A tryptophan sits on a loop of this target, directly after a run of three acidic residues. The target is a MutT/NUDIX family protein from Planococcaceae, and the site pairs that loop with a glutamate-rich helix and strands bearing hydrophobic side chains. The starting design is a 66-residue minibinder that meets the site with two helices.

Target sequence: MEMSNWKGAAGVCINEKNEVLLVLQGVPGEEKKWTVPAGGIEGAETVEQCCTREFFEETGLSVRVIEKLSTRAGEYEDSKVSFEVVYFKVEVTGGEIVLHREDEWIADVAWKPIAEIRELEMTYPDDAELIESLAVQ

Starting binder: MSEEEMKAFIANLMFKDEYRKLLRRILKDAPDYEEKKERLVEIFRKYAKEGDVEKAVEEALELIAQ

The two are predicted to dock like this:
Amino acid sequence: MEMSNWKGAAGVCINEKNEVLLVLQGVPGEEKKWTVPAGGIEGAETVEQCCTREFFEETGLSVRVIEKLSTRAGEYEDSKVSFEVVYFKVEVTGGEIVLHREDEWIADVAWKPIAEIRELEMTYPDDAELIESLAVQ
Amino acid sequence: MSEEEMKAFIANLMFKDEYRKLLRRILKDAPDYEEKKERLVEIFRKYAKEGDVEKAVEEALELIAQ
Repeated sequence: MEMSNWKGAAGVCINEKNEVLLVLQGVPGEEKKWTVPAGGIEGAETVEQCCTREFFEETGLSVRVIEKLSTRAGEYEDSKVSFEVVYFKVEVTGGEIVLHREDEWIADVAWKPIAEIRELEMTYPDDAELIESLAVQ
Repeated sequence: MSEEEMKAFIANLMFKDEYRKLLRRILKDAPDYEEKKERLVEIFRKYAKEGDVEKAVEEALELIAQ
């Protein structure tokens, strides 16, 4: 049995109003929850390139990476899969929000006030703490 | 953060990526597009509960080959 390695990136984008850009996502036909734009590396791209590509694919916004924030990593039980997701702070460089309804996985893309983040149903509730730490005083 | 929450987050990302890639391979103007899309969704819903993205991809590829 071979060890599988999965690597991806997530982008945290906060505007001057202390709003974070989130996507409402989940399996078509099932409950959806909010998360930062994120996905896995494709081909030979770097993890930074993965972050900007996924952000664009999911939101329509072009972004650039400002800095690495953290990494979430681990192995599934029995060591069949290892994984790593790198979180980046990103900023918008262009584009406009576009919702691609055809795939039905992403149902909404919206700026959400950080002050209200704990009220959202999030796919990964621990992201709220990271996002709150980035709010501008 | 619990190990279970982390596993669920990673699985969600993997299922999303694979689902969207596989959907793009189904011919949009073919007469069976909507049927194949429905079947793809059923496959992914089945295996999302088990966290088995490999099985989901395997079954989806068989669907697409038809």

All structures and binding effects here are model predictions, and experiments might show something different. Each mutant is made from the baseline, the best binder so far, and compared with it.

## Mutant 1

Q: What happens when the binder takes on Y19→L and V41→A?

A: It is predicted to bind far more weakly. Y19, on its first helix, touches target P28, D103 and W105 and hydrogen-bonds to the D103 backbone. V41, on the second, also rests against P28. Shrinking both may remove too much support, but the mutant cannot be placed reliably.

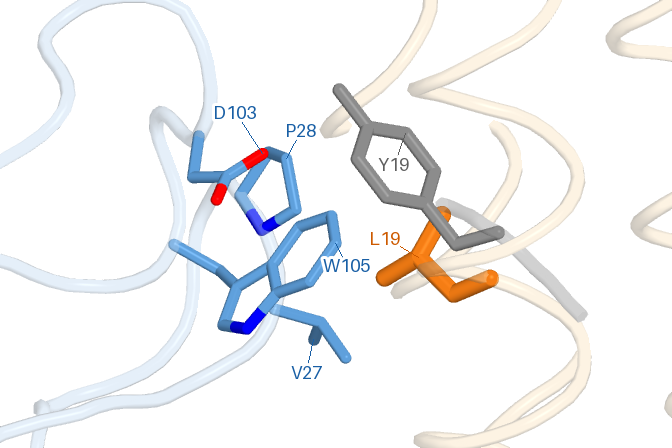
Y19→L, with the old side chain in gray, the new one in orange and target V27, P28, D103 and W105 in blue. In every panel, a dashed line is a polar contact in that particular model; the text counts only contacts that most of the models share.

## Mutant 2

Q: How about Y19→V with K28→Y?

A: The calculation strongly disfavors the pair, again without settling on a binding position. Binder K28 is a loop residue with no lasting target contact, so the likelier cause is the loss of Y19's ring and hydrogen bond.

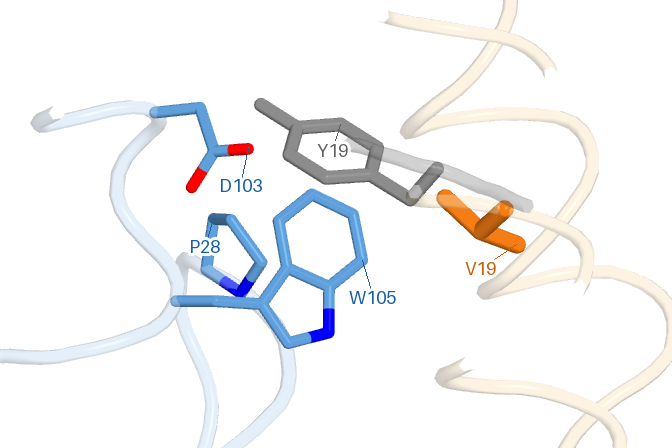
Y19→V beside target P28, D103 and W105.

## Mutant 3

Q: What do L23→Y and K28→E do?

A: They make a poorer predicted binder. On the first helix, tyrosine keeps leucine's contact with target D103 and adds E102, including a hydrogen bond to its backbone. Binder E28 makes no stable contact. The contacts leave the decline unexplained, though extra negative charge may suit this acidic site poorly.

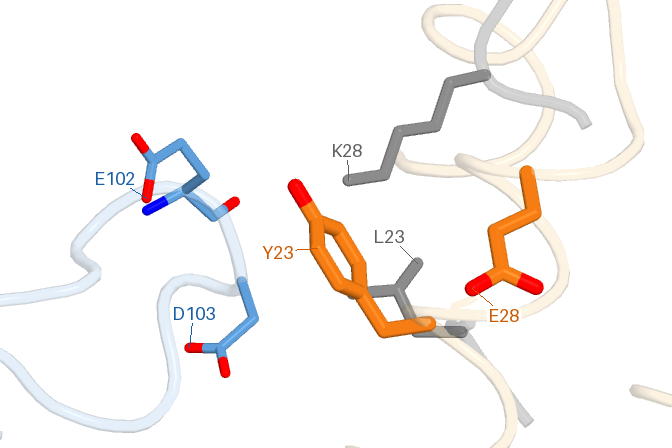
L23→Y and K28→E with target E102 and D103.

## Mutant 4

Q: What does M14→R do on the first helix?

A: It is predicted to stabilize the complex and joins the baseline. Arginine lies against target W6, as methionine does, while binder F9 gains contact with target F83, and binder K21 with target E42. A positive side chain plausibly suits both the aromatic ring and the acidic surroundings.

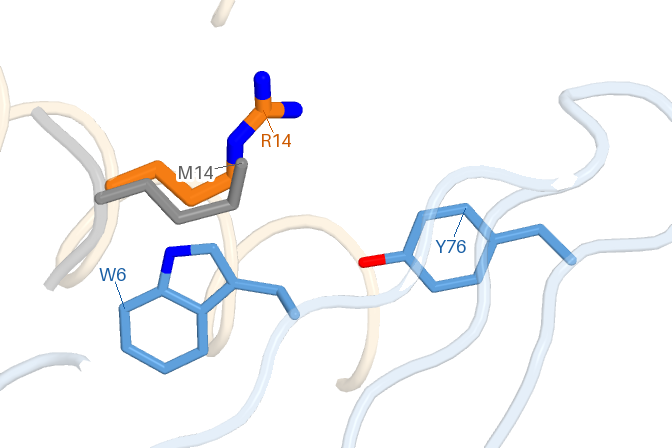
M14→R near target W6 and Y76.

## Mutant 5

Q: How do L13→K and A48→E fare?

A: The predicted effect is negative. L13, on the first helix, nestles against target W6 and A38, and lysine trades A38 for Y124. On the second helix, E48 presses on target V27 but nears the negative E30. Either a charge in hydrophobic surroundings or repulsion could be responsible.

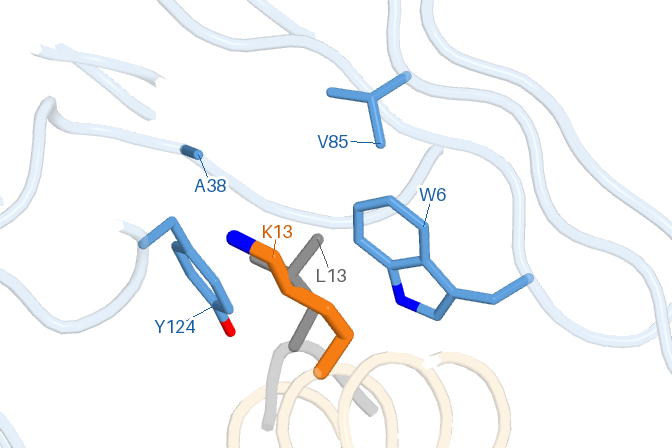
L13→K among target W6, A38, V85 and Y124.

## Mutant 6

Q: What if position 14 turns aromatic, with R14→F?

A: This is a far poorer predicted binder. Phenylalanine still touches target W6, but the binder loses Y19's contact with target D103 and a salt bridge that K28 now makes to target E102. Methionine, arginine and phenylalanine all reach W6, so arginine's advantage probably involves its charge.

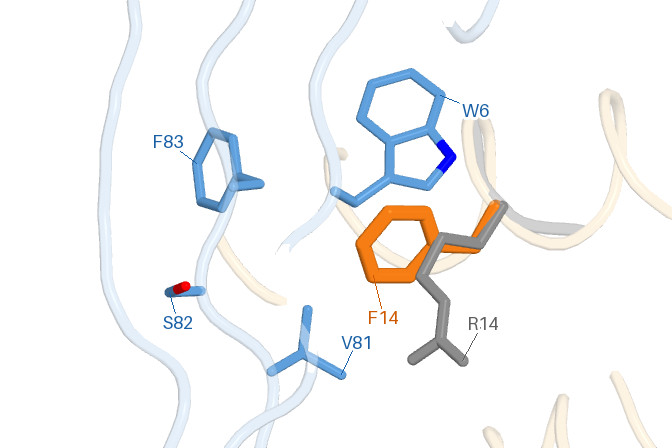
R14→F with target W6, V81, S82 and F83.

## Mutant 7

Q: What follows from K16→Y and K28→N?

A: They are predicted to destabilize the complex. K16, on the first helix, lies along target W105, hydrogen-bonds to Q25 and the A38 backbone, and forms a salt bridge with E58. Tyrosine touches target E58, W105 and I106 and bonds to D103, but loses lysine's polar links. Binder N28 also gives up the bridge to target E102.

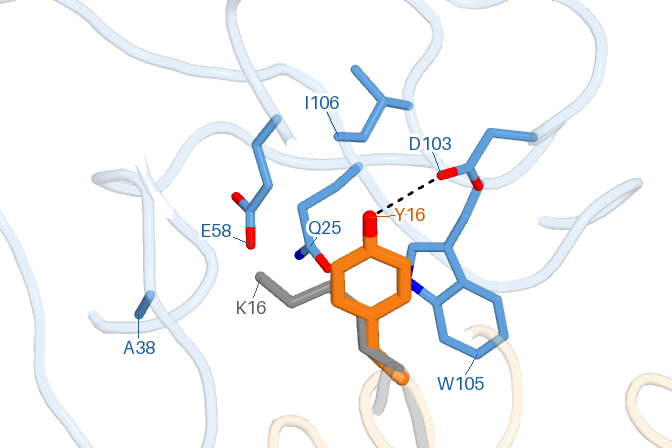
K16→Y among target Q25, A38, E58, D103, W105 and I106.

## Mutant 8

Q: How does the binder respond to R20→N and V41→Y?

A: Predicted binding is much weaker. R20, on the first helix, forms a salt bridge with target D103, which asparagine only grazes. Y41 keeps target P28 and bonds to the G29 backbone, but binder K28 and K37 lose their bridges to target E102 and E104. The lost charge pairs may outweigh the gain.

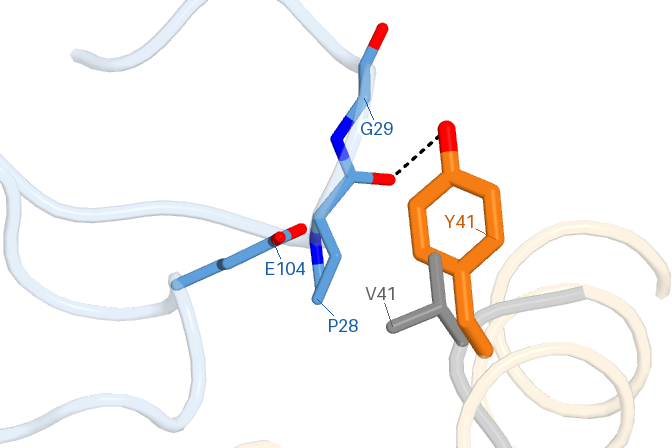
V41→Y near target P28, G29 and E104.

## Mutant 9

Q: What about two prolines, N12→P and L27→P?

A: The calculation favors them, and both enter the baseline. P12, in the first helix, keeps asparagine's contacts with target T123 and Y124, and binder L13 now reaches Y124 too. Binder loop position 27 has no steady partner before or after. Proline restricts the backbone and might hold a useful shape, but neither mutation is tested alone.

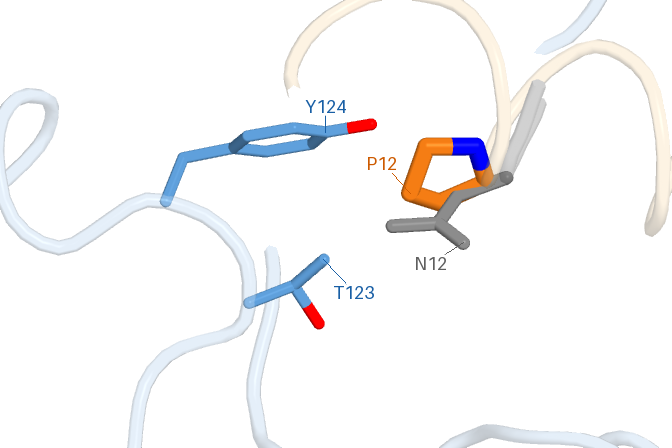
N12→P beside target T123 and Y124.

## Mutant 10

Q: What does K16→I do by itself?

A: It is predicted to destabilize the complex greatly. Isoleucine still touches target Q25 and W105, but the hydrogen bonds to Q25 and A38 vanish along with the E58 salt bridge. Hydrocarbon alone apparently cannot stand in for lysine's charged tip.

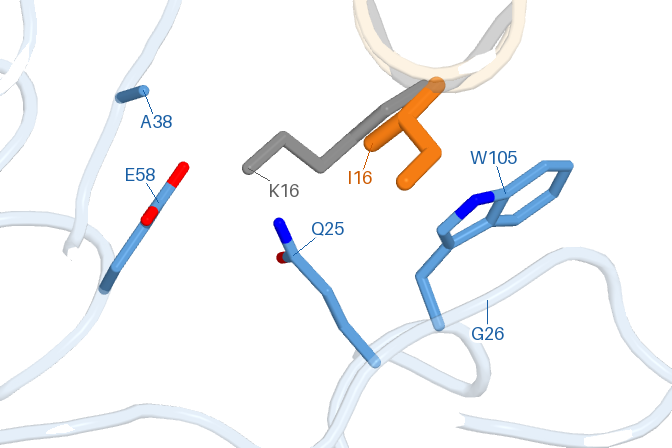
K16→I among target Q25, G26, A38, E58 and W105.

## Mutant 11

Q: Where do F9→L and R20→Y lead?

A: To a much poorer predicted binder. On the first helix, L9 keeps target F83 and Y124 but lacks phenylalanine's reach to R72 and V85. Binder R20 bridges target E54, E58 and D103 in this baseline, whereas tyrosine offers a hydrogen bond to D103 and contact with W105. Both losses may matter.

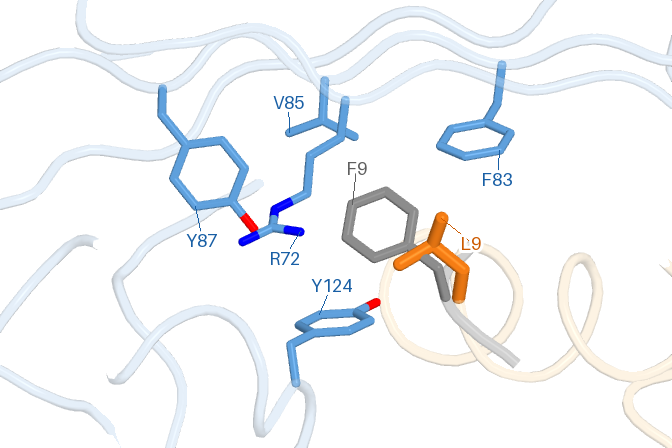
F9→L with target R72, F83, V85, Y87 and Y124.

## Mutant 12

Q: And F15→L with K21→F?

A: Predicted binding is about the same, and the baseline stays. Both positions lie on the first helix. Leucine preserves the contact with target W105, suggesting that a ring is optional there. F21 drops lysine's contact with target E42 at no evident net cost.

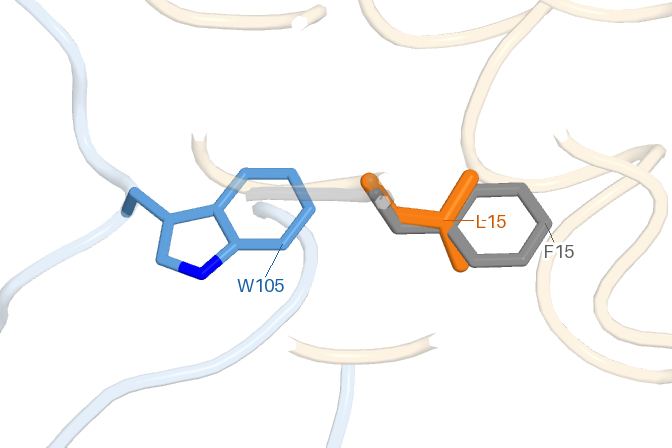
F15→L against target W105.

## Mutant 13

Q: What is the effect of L13→F with K16→L?

A: The predicted effect is strongly negative. F13 keeps leucine's target neighbors W6, A38, V85 and Y124. L16, however, retains only target W105, so the missing hydrogen bonds and salt bridge are the more visible suspects.

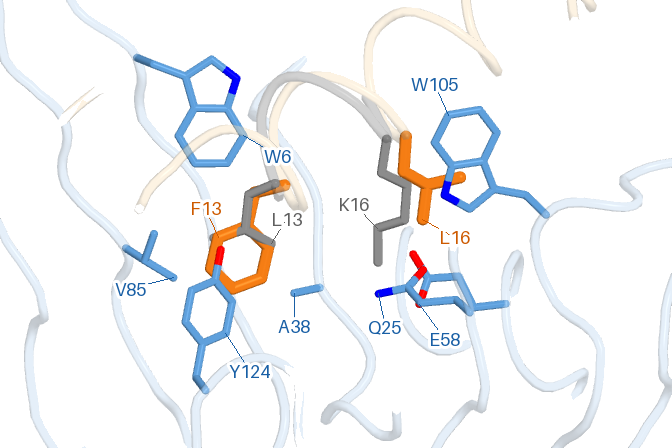
L13→F and K16→L among target W6, Q25, A38, E58, V85, W105 and Y124.

## Mutant 14

Q: How do I10→Q and K16→F compare with the baseline?

A: They are heavily disfavored by the calculation. On the first helix, Q10 keeps target F83 and trades W6 for a hydrogen bond to Y76. F16 fits against target Q25, E58, W105 and I106 with none of lysine's polar bonds, possibly leaving E58 poorly compensated.

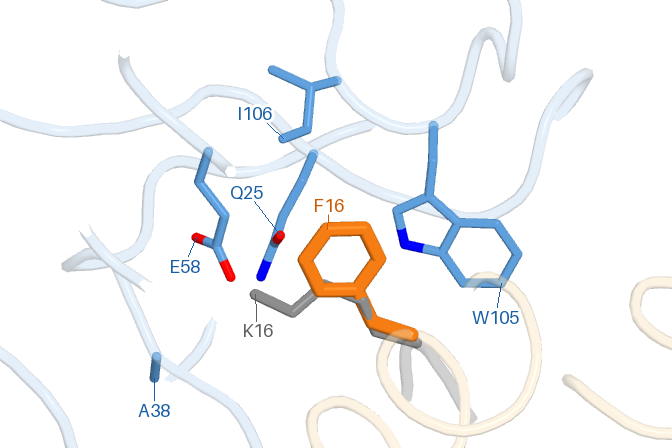
K16→F with target Q25, A38, E58, W105 and I106.

## Mutant 15

Q: What if L13→F comes with K21→F?

A: The mutant is predicted to bind more weakly. F13 again keeps the same target neighbors, and F21 again loses target E42. Since K21→F appears in the neutral mutant 12, suspicion falls on the ring at position 13, which may be too bulky.

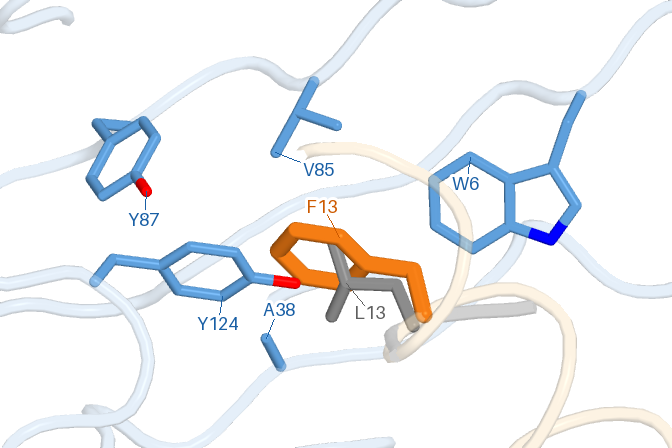
L13→F among target W6, A38, V85, Y87 and Y124.

## Mutant 16

Q: What comes of K16→D and R45→K?

A: The calculation disfavors them. Aspartate hydrogen-bonds to target W105 but puts a negative charge beside E58. On the second helix, K45 touches target V27, P28 and G29 without arginine's salt bridge to E30. Each mutation removes a charge pair, so either could contribute.

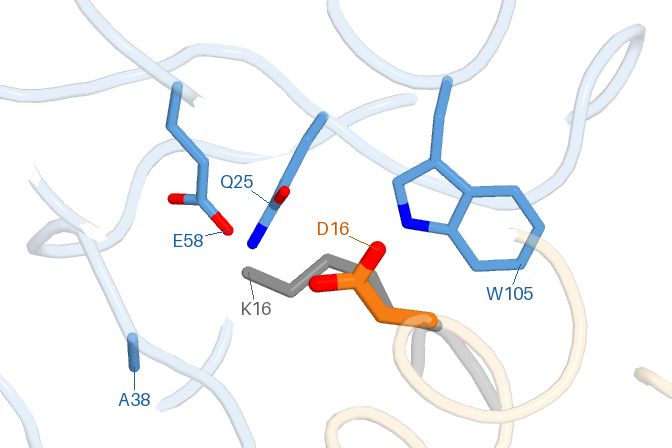
K16→D near target Q25, A38, E58 and W105.

## Mutant 17

Q: What do two amides, A11→N and V41→Q, bring?

A: This mutant is predicted to bind more tightly and becomes the baseline. Q41 keeps valine's contact with target P28 and adds a hydrogen bond to E104. N11, on the first helix, just brushes target Y76, where alanine has no stable contact. The new bond is a plausible cause, though the mutations are not separated. Binder R45 meanwhile loses its bridge to target E30.

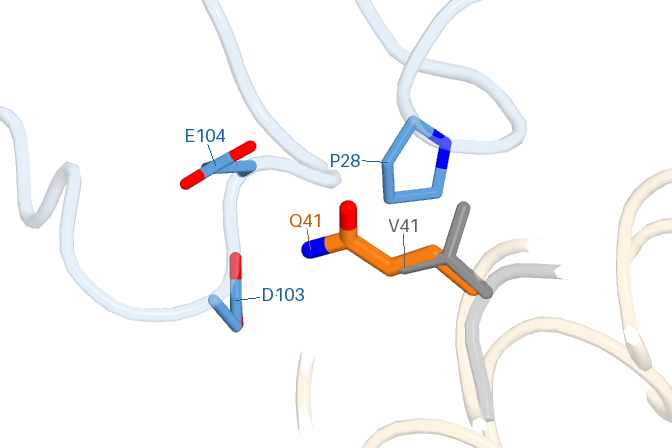
V41→Q beside target P28, D103 and E104.

## Mutant 18

Q: How do L23→R and R45→T play out?

A: Their predicted effect is negative. R23 swaps contact with target D103 for a bond to the E102 backbone and a salt bridge to E104. T45 still bonds to the target's P28 backbone but loses V27, G29 and E30. Binder Y19 also loses target P28 and its bond to the D103 backbone, so the losses may exceed the gains.

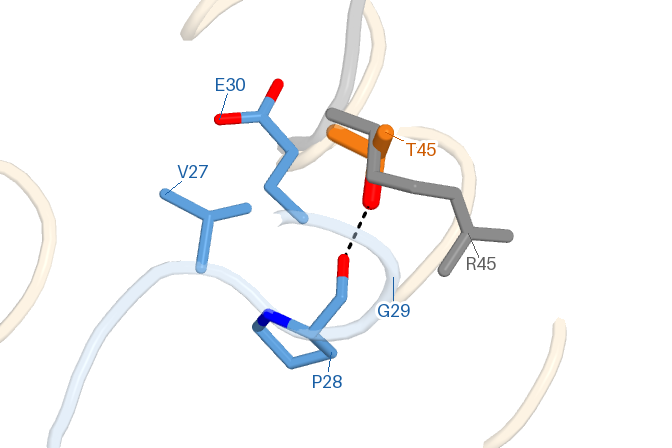
R45→T along target V27, P28, G29 and E30.

## Mutant 19

Q: What happens with K16→R, which keeps the charge?

A: It gives a poorer predicted binder. Arginine reproduces lysine's links to target Q25, A38, E58 and W105. Nearby, though, binder L13 loses target A38, Y19 loses target P28, and R20 loses its bridge to target D103. The larger tip may nudge its neighbors out of place.

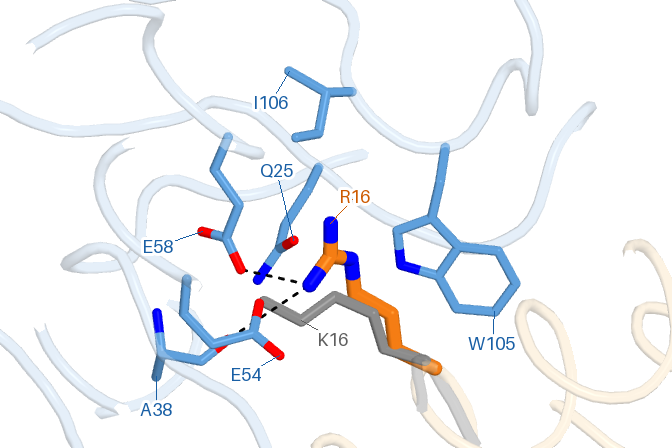
K16→R among target Q25, A38, E54, E58, W105 and I106.

## What this target wants

Mutant 17 is the best design overall. It carries A11→N, N12→P, M14→R, L27→P and V41→Q, has a confidently modelled interface, and is predicted to bind far more tightly than the start.

Final binder: MSEEEMKAFINPLRFKDEYRKLLRRIPKDAPDYEEKKERLQEIFRKYAKEGDVEKAVEEALELIAQ

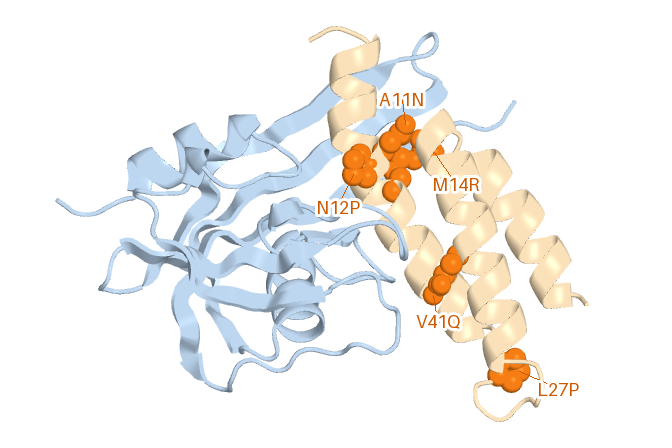
The final complex, with the target in pale blue, the binder in pale orange and side chains that differ from the start as orange spheres.

The predictions favor well-placed positive charges along the binder's first helix. Lysine at 16 links target Q25, A38 and E58, and every mutant that replaces it fares worse, even with arginine. Arginine at 14, against target W6, is the only gain traced to a single mutation. Arginine at 20 meets target E54, E58 and D103 and looks worth keeping, though its replacements all come in pairs.

Around these charges, paired mutations suggest keeping phenylalanine at 9 and leucine at 13 on the target's strands, with tyrosine at 19 and leucine at 23 against its acidic loop. Position 15 appears to accept leucine as well as phenylalanine. On the second helix, the predictions favor a long arginine at 45 and glutamine at 41, the latter tested together with N11. The prolines at 12 and 27 are likewise favored as a pair.

The calculation disfavors phenylalanine at 14, as well as designs with a small aliphatic residue at 19, a ring or charge at 13, or an added acidic residue. Extra contacts alone are a poor guide: the favored designs add theirs while preserving the polar links of binder K16, Y19 and R20.